Mutations in a minibinder directed against a bacteriophage protein

The site on this bacteriophage protein, from Pseudomonadota, posed a problem of mixed chemistry. Its largely helical surface placed aliphatic and aromatic side chains beside charged ones, so a binder had to cover nonpolar patches while accommodating their polar neighbours. All structures and binding effects described here were predicted by computation, not measured.

Target sequence: MSTLEALRFVLDDPRTPEIIRHHVVDALQYALRNYGQVFTAKEVEWIAQWDDARLPLSARKELERREPTVALR

Starting sequence of the 86-residue minibinder: SKEIEEIMEEIAKNAGDNEDWQEVLRALREFYEEVKGKSEQFREVLLFLLRLAKDAVKVITDPELIKNLKNLIESFLKDLRKAANQ

Predicted complex (target, then binder):
């Protein structure tokens, strides 16, 4: 099971408590900022589409870091 | 390391005999031992995962959700191990 699949199972599950969602988001944002290379391009692109102000911004910055001359759609 | 060990003890206390929580704790301990002599940069990501597990073990009782959270933590640790060994 990939990290992307595991994230979907936890964050999309309505039973996941909000405090746990916040911990997952915090850990993911830290990893994106400091260890972005642990995630595949597909994983970062998926996170960039999320409806959370912190994570999509962090994910878009990581995509720009990887390909600064290519415009993102 | 004192904060890490204290959080692991708290997880162990609340995990009881639950096999999935015990696997999470074992995976976190193994990662800690693997990286503590290599790089400080992984300490902070480990702390985020430990804080997640500490709160989860106290509030989550649904077995399927426990298993999903175990899978997330184990997958995240697998990716971090790849980065730590590169």
């Amino acid at each position: 099971m990939s990290t992307l699949e595991a994230l979907r199972f936890v964050l999309d599950d309505p039973r996941t408590p909000e405090i746990i969602r916040h911990h997952v988001v915090d850990a993911l944002q830290y990893a994106l900022r400091n260890y972005g290379q642990v995630f595949t391009a597909k994983e970062v692109e998926w996170i960039a589409q999320w409806d959370d102000a912190r994570l999509p911004l962090s994910a878009r910055k990581e995509l720009e870091r990887r390909e600064p001359t290519v415009a993102l759609r | 390391s004192k904060e890490i060990e204290e959080i692991m003890e708290e997880i162990a206390k609340n995990a009881g005999d639950n096999e999935d929580w015990q696997e999470v704790l074992r995976a976190l301990r193994e990662f800690y031992e693997e990286v503590k002599g290599k790089s400080e940069q992984f300490r902070e990501v480990l702390l985020f995962l430990l804080r997640l597990a500490k709160d989860a073990v106290k509030v989550i009782t649904d077995p399927e959700l426990i298993k999903n959270l175990k899978n997330l933590i184990e997958s995240f640790l697998k990716d971090l191990r790849k980065a730590a060994n590169q």

The binder faced the target with helices 3 and 4 and the loop between them. Every mutation was made in the binder. Each design was compared with the parent sequence, meaning the best one found up to that point.

(1) The first design combined Q41W+A56M+D79Y+L80Y. Q41 had contacted target Y35 and formed a backbone hydrogen bond with it, A56 had grazed target I20, D79 had hydrogen-bonded to target T3, and L80 had lacked a steady partner. The combination was predicted to bind worse and was dropped. No reliable complex emerged; the larger side chains may have crowded the interface, but none could be blamed individually.

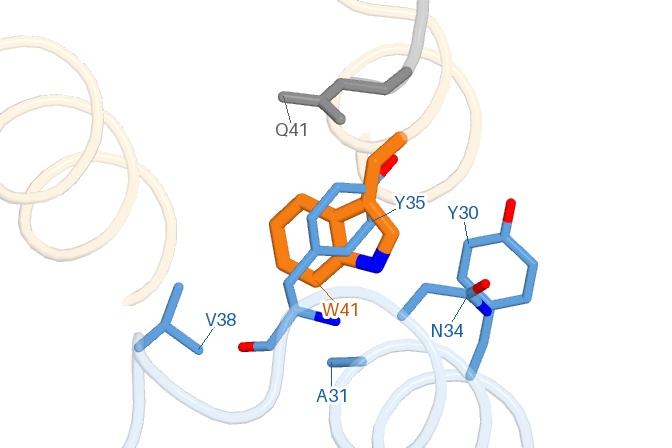
Q41W, overlaid on the parent's pose near target Y30, N34 and Y35, with the old side chain gray, the new one orange and target residues blue. Dashes in these pictures mark polar contacts in a single prediction; only those that persist from model to model count as bonds in the text.

(2) F48K replaced a helix 3 phenylalanine that lay against target D26, A27 and Y30. Predicted affinity increased greatly, and this design became the parent sequence. K48 kept those contacts and added a salt bridge to D26. Lysine probably suited this mixed patch because its methylene groups could cover nonpolar surface while its amine paired with the carboxylate.

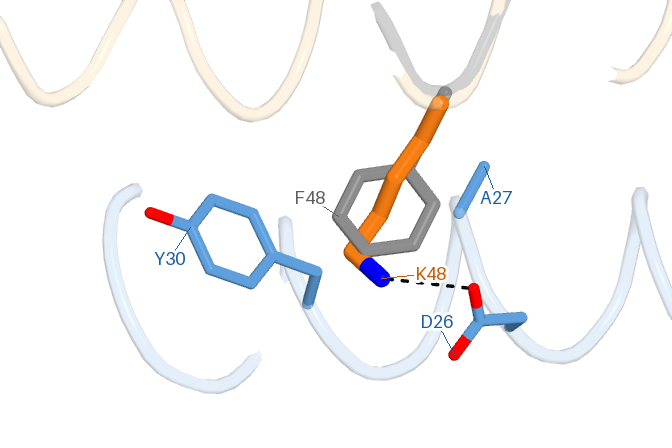
F48K beside target D26, A27 and Y30.

(3) L72K altered a helix 4 leucine nestled among target A6, L7, V10 and V24. The design was strongly disfavored by the calculation and was discarded. Its placement on the target could not be modelled with confidence. Unlike the surroundings of binder position 48, this nonpolar cluster offered no acidic partner, so burying a charge was probably costly.

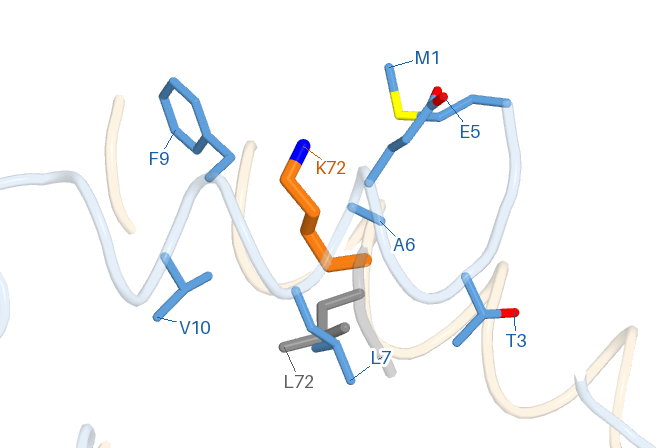
L72K near target A6, L7, F9 and V10.

(4) F76I removed a helix 4 ring that, in the current parent, touched target A27, L28, A31 and F39. The mutation was predicted to be neutral and was not kept. I76 retained only L28. Elsewhere, binder S39 and K82 gained contacts with target Y35 and V38, while binder Q41, V45 and E64 lost interactions. These changes may have offset one another, and the ring appeared dispensable.

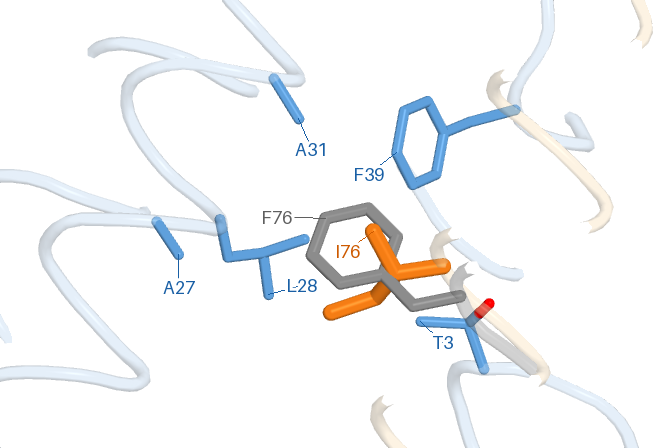
F76I with target A27, L28, A31 and F39.

(5) L72I substituted an isomer for the leucine contacting target A6, L7, V10 and V24. Predicted affinity decreased sharply, so leucine stayed. I72 no longer reached V24; binder S75 also lost its hydrogen bond to the backbone of target T3, and binder F76 lost target F39. Hydrophobicity alone was evidently insufficient, and branching nearer the backbone probably spoiled the fit.

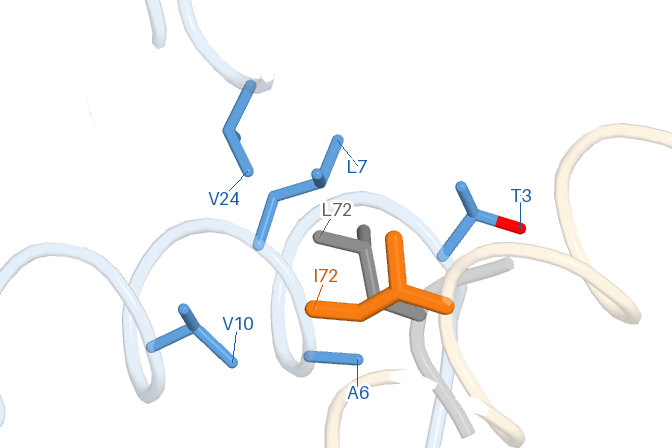
L72I among target A6, L7, V10 and V24.

(6) Q41T shortened the helix 3 residue that had met target Y35 through packing and a backbone hydrogen bond. This design was expected to be a stronger binder and became the parent sequence. T41 contacted target Y30, N34 and Y35 and hydrogen-bonded to Y35, although binder V45 lost touch with that tyrosine. A compact hydroxyl-bearing side chain seemed to suit this partly polar patch.

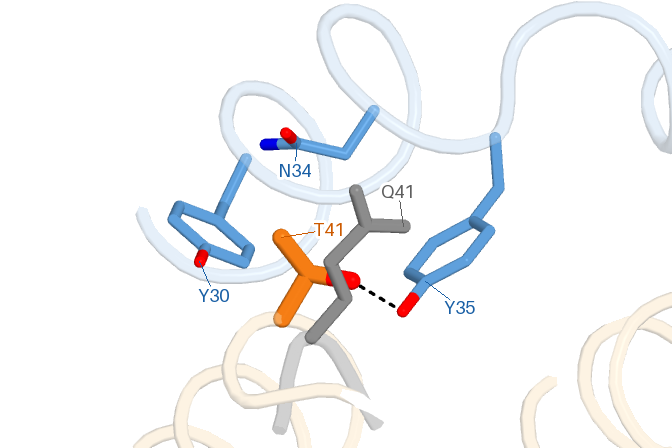
Q41T beside target Y30, N34 and Y35.

(7) L80I changed a helix 4 leucine that by now rested against target Y35. Predicted affinity was essentially unchanged, and the mutation was set aside. I80 kept the contact, and binder T41 gained a backbone hydrogen bond to the same tyrosine. Side-chain shape apparently mattered less here than at binder position 72.

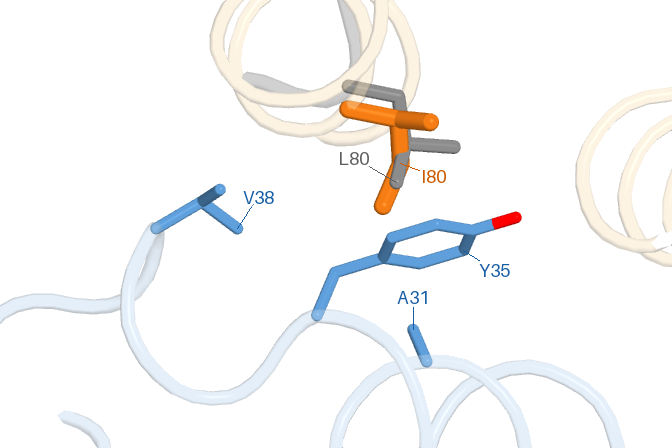
L80I near target A31, Y35 and V38.

(8) L49Y enlarged a helix 3 residue that had only brushed target A27. The calculation disfavored it, and L49 was retained. Y49 made fuller contact with A27, while binder S39, L65 and F76 gained interactions with target Y35, T16 and T3, respectively. These added contacts did not explain the result.

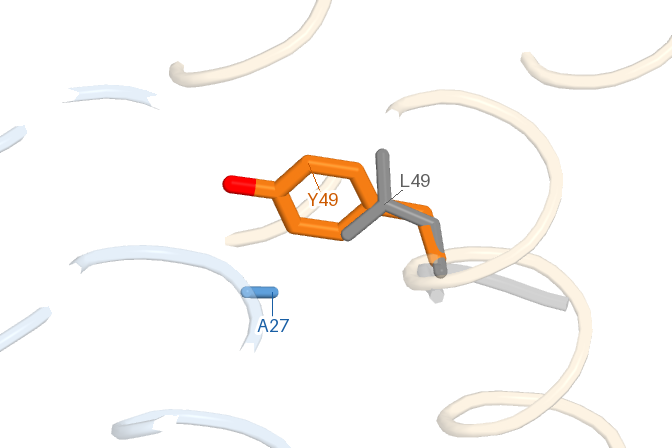
L49Y next to target A27.

(9) I60L altered a loop residue touching target P17 and I20. The design was predicted to bind about as well as the parent, which remained in place. L60 kept P17, but both it and binder L69 lost I20, suggesting some tolerance in how that target residue was covered.

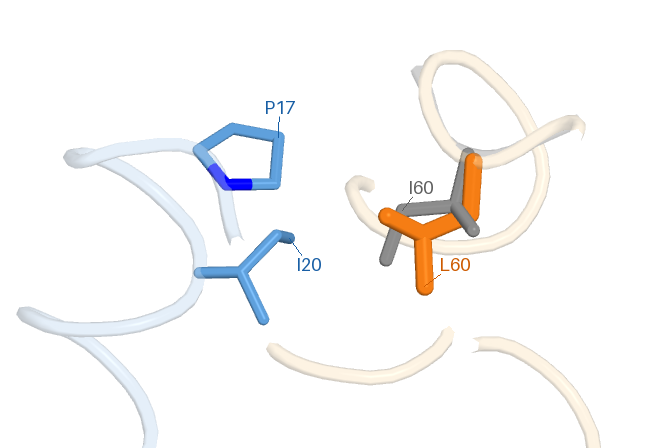
I60L with target P17 and I20.

(10) L69K placed a charge in helix 4 where leucine had covered target V10 and I20. It was predicted to be strongly deleterious and was rejected. K69 still touched both residues and hydrogen-bonded to target T16, while contacts shifted at several other binder positions, including 41, 60 and 76. The hydrogen bond probably could not repay the cost of removing water from an amine beside nonpolar side chains.

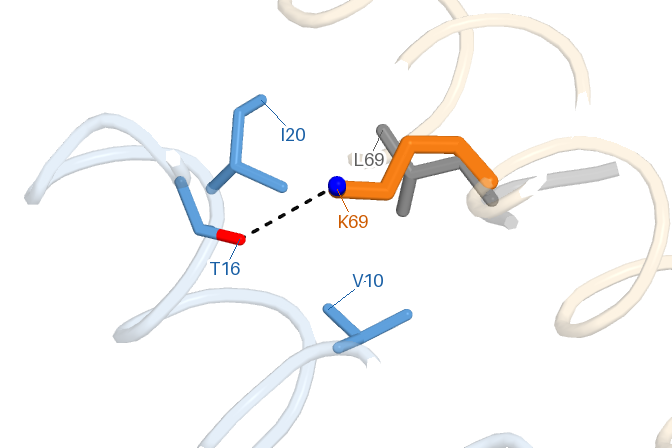
L69K near target V10, T16 and I20.

(11) L65R replaced a helix 4 leucine lying against target R15. The calculation showed no clear preference, so the parent sequence was kept. R65 formed a salt bridge with target D13 and a hydrogen bond to the R15 backbone, but also brought its positive charge close to that of R15. Binder D62 lost its salt bridge to R15, and binder L69 lost target I20. Gains and penalties plausibly cancelled.

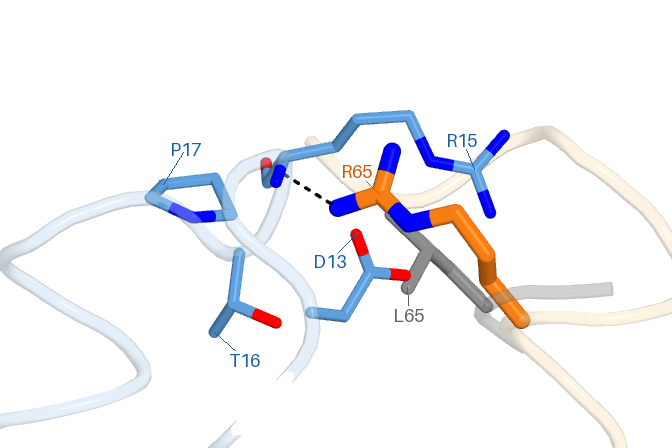
L65R beside target D13, R15, T16 and P17.

(12) L72I was tested again, now in the parent carrying T41, where L72 still contacted target A6, L7, V10 and V24. The design was expected to be a much weaker binder and was not adopted. As before, the V24 contact disappeared, along with the hydrogen bond from binder S75 to the target T3 backbone, reinforcing the inference that leucine's shape mattered.

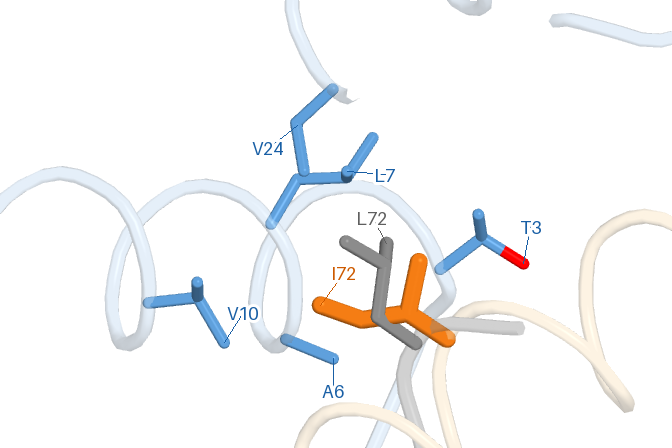
L72I with target T3, A6, L7, V10 and V24.

(13) R51T+L52T+L65K+S75T spanned both interface helices. R51 had grazed target H23, L52 had covered target I20, H23 and V24, L65 had touched target R15, and S75 had contacted and hydrogen-bonded to target T3. Predicted affinity decreased steeply, and none of the mutations was kept. No dependable binding geometry was obtained. Loss of nonpolar coverage by L52 was a plausible cause, but it was not tested alone.

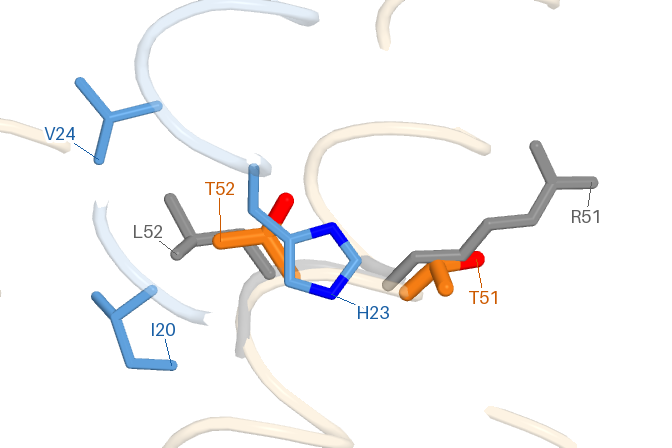
L52T and R51T, overlaid on the parent's pose near target I20, H23 and V24.

(14) D55Y exchanged a helix 3 aspartate that touched and hydrogen-bonded to target H23. Its predicted effect was neutral, and D55 stayed. Y55 lost the hydrogen bond but contacted both H23 and target I19, so added packing may have compensated for the polar interaction.

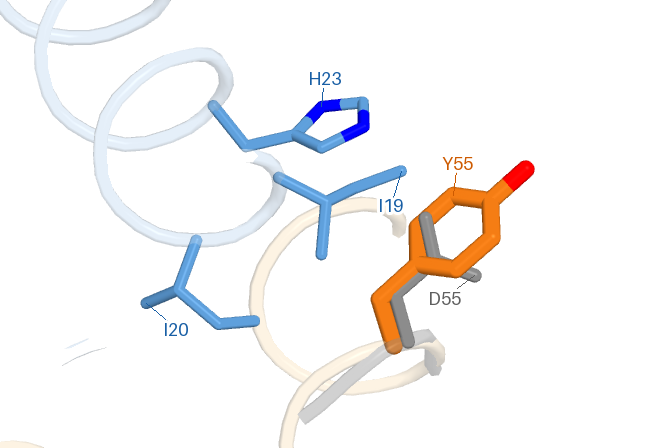
D55Y beside target I19, I20 and H23.

(15) T41S removed a methyl group from the residue that contacted target Y30, N34 and Y35 and hydrogen-bonded to Y35. Predicted affinity held about level, and threonine was retained. S41 packed only against Y30 but hydrogen-bonded to Y35, including through the backbone. Small size and a hydroxyl therefore seemed more important than the methyl group.

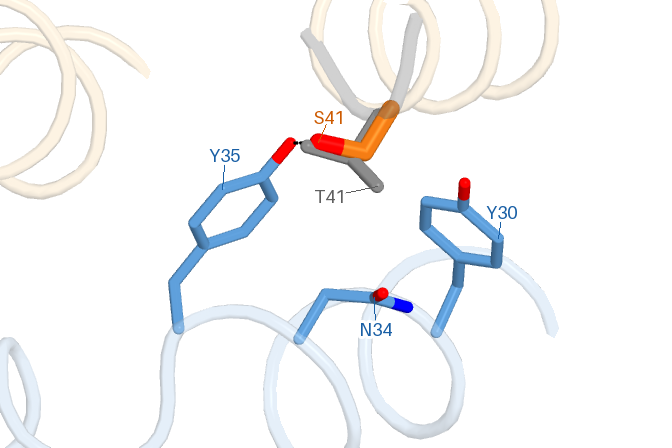
T41S with target Y30, N34 and Y35.

(16) L69M changed the leucine covering target V10 and I20. The design was neither favored nor disfavored by the calculation and was not carried forward. M69 preserved both contacts, and binder V59 gained target P17. Taken with L69K, this suggested that a flexible chain was acceptable here provided it was nonpolar.

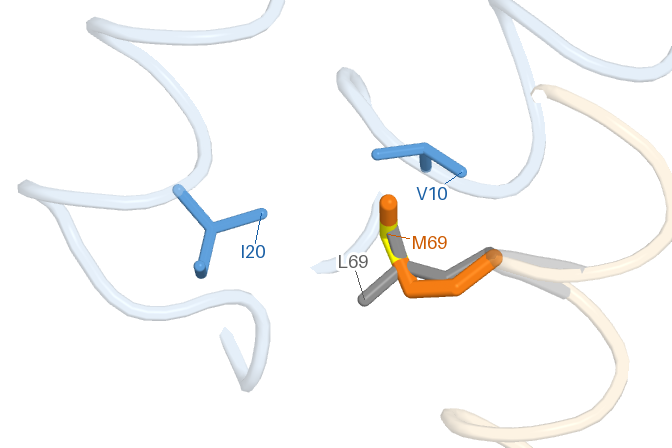
L69M against target V10 and I20.

(17) E64W replaced a helix 4 glutamate that formed a salt bridge with target R15. Binding was predicted to be much the same, leaving the parent sequence unchanged. W64 only skimmed R15, which implied that this salt bridge contributed little, perhaps because it was exposed to water.

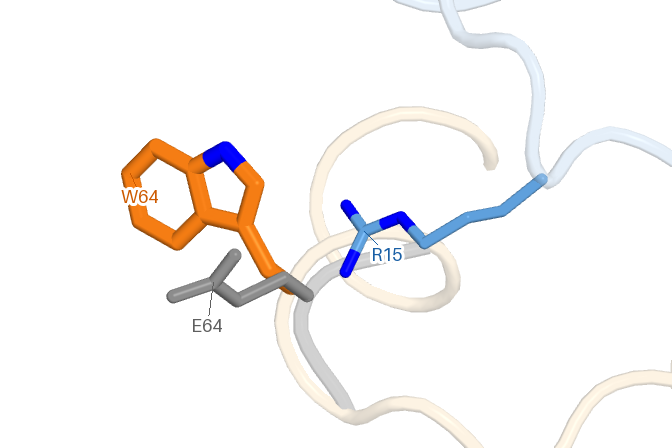
E64W near target R15.

(18) V45F+L65Q+S75A+F76L altered both helices. V45 had touched target Y30, L65 target R15, and F76 target A27, L28, A31 and F39; S75 had contacted and hydrogen-bonded to target T3. The combination was predicted to be beneficial and became the parent sequence. F45 spread across A27, Y30 and A31, while L76 kept only F39. Q65 still touched R15, and A75 met T3 without hydrogen bonds. The new ring may have taken over surface vacated by F76, although no single mutation could be credited.

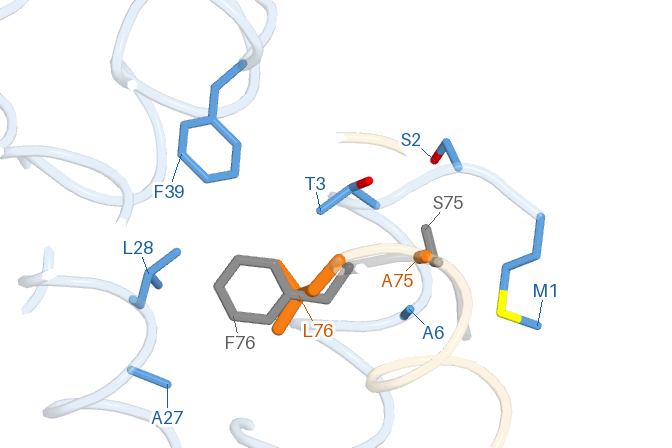
F76L and S75A near target T3, A27, L28 and F39.

(19) In T41W+R51T+L69V+A75L, T41 had contacted target Y30, N34 and Y35 with hydrogen bonds to both tyrosines, R51 had brushed target H23, L69 had covered target V10 and I20, and A75 had touched target T3. This design was predicted to bind worse and was discarded. W41 kept only packing with Y35, and V69 scarcely reached V10, although T51 met H23 and L75 added target M1. Binder F42, D79 and L80 also lost interactions around target Y35 and V38. Bulk at position 41 or shortening at 69 may have been responsible, but their effects were not separated.

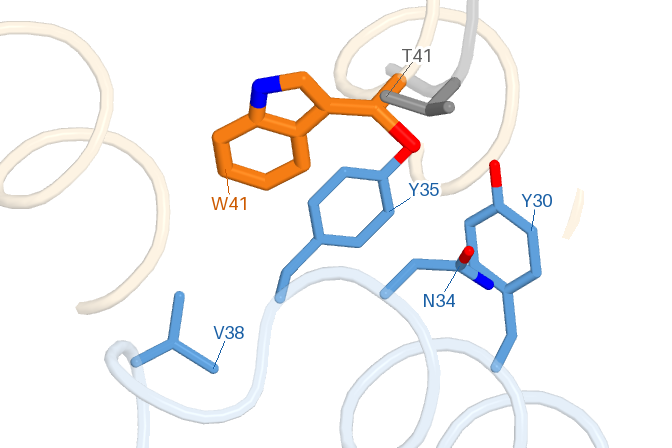
T41W beside target Y30, N34, Y35 and V38.

Design 18 was the best overall, carrying Q41T+V45F+F48K+L65Q+S75A+F76L. Its interface was modelled with confidence, and it was predicted to bind far better than the starting sequence.

Final sequence: SKEIEEIMEEIAKNAGDNEDWQEVLRALREFYEEVKGKSETFREFLLKLLRLAKDAVKVITDPEQIKNLKNLIEALLKDLRKAANQ

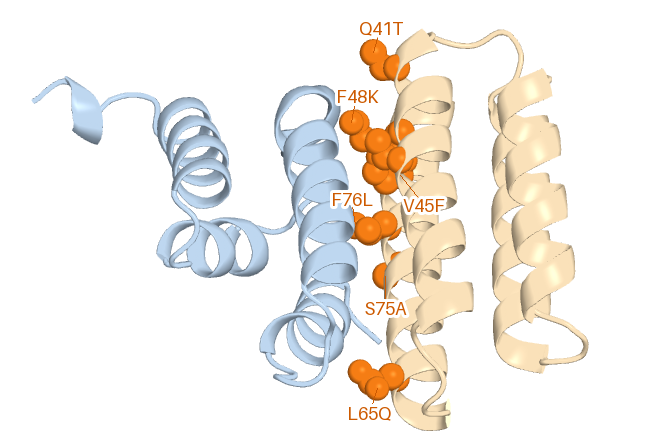
The final complex, with the target pale blue, the binder pale orange and side chains that differed from the start as orange spheres.

The predictions favored a binder with a closely fitted nonpolar centre and polar groups placed beside suitable partners. Binder position 72 needed leucine against target A6, L7, V10 and V24, and position 69 accepted leucine or methionine over target V10 and I20. Binder L52 covered target I20, H23 and V24, though its importance was not isolated. Lysine was strongly favored at binder position 48, beside target D26, and a small hydroxyl-bearing residue at 41, beside target Y30 and Y35. Binder F45 with L76 was favored as part of a combination, while positions 55, 60, 64, 65 and 80 tolerated the single substitutions tried. The calculations argued against lysine at 69 or 72, isoleucine at 72 and tyrosine at 49, and less directly against tryptophan at 41 and threonine at 52.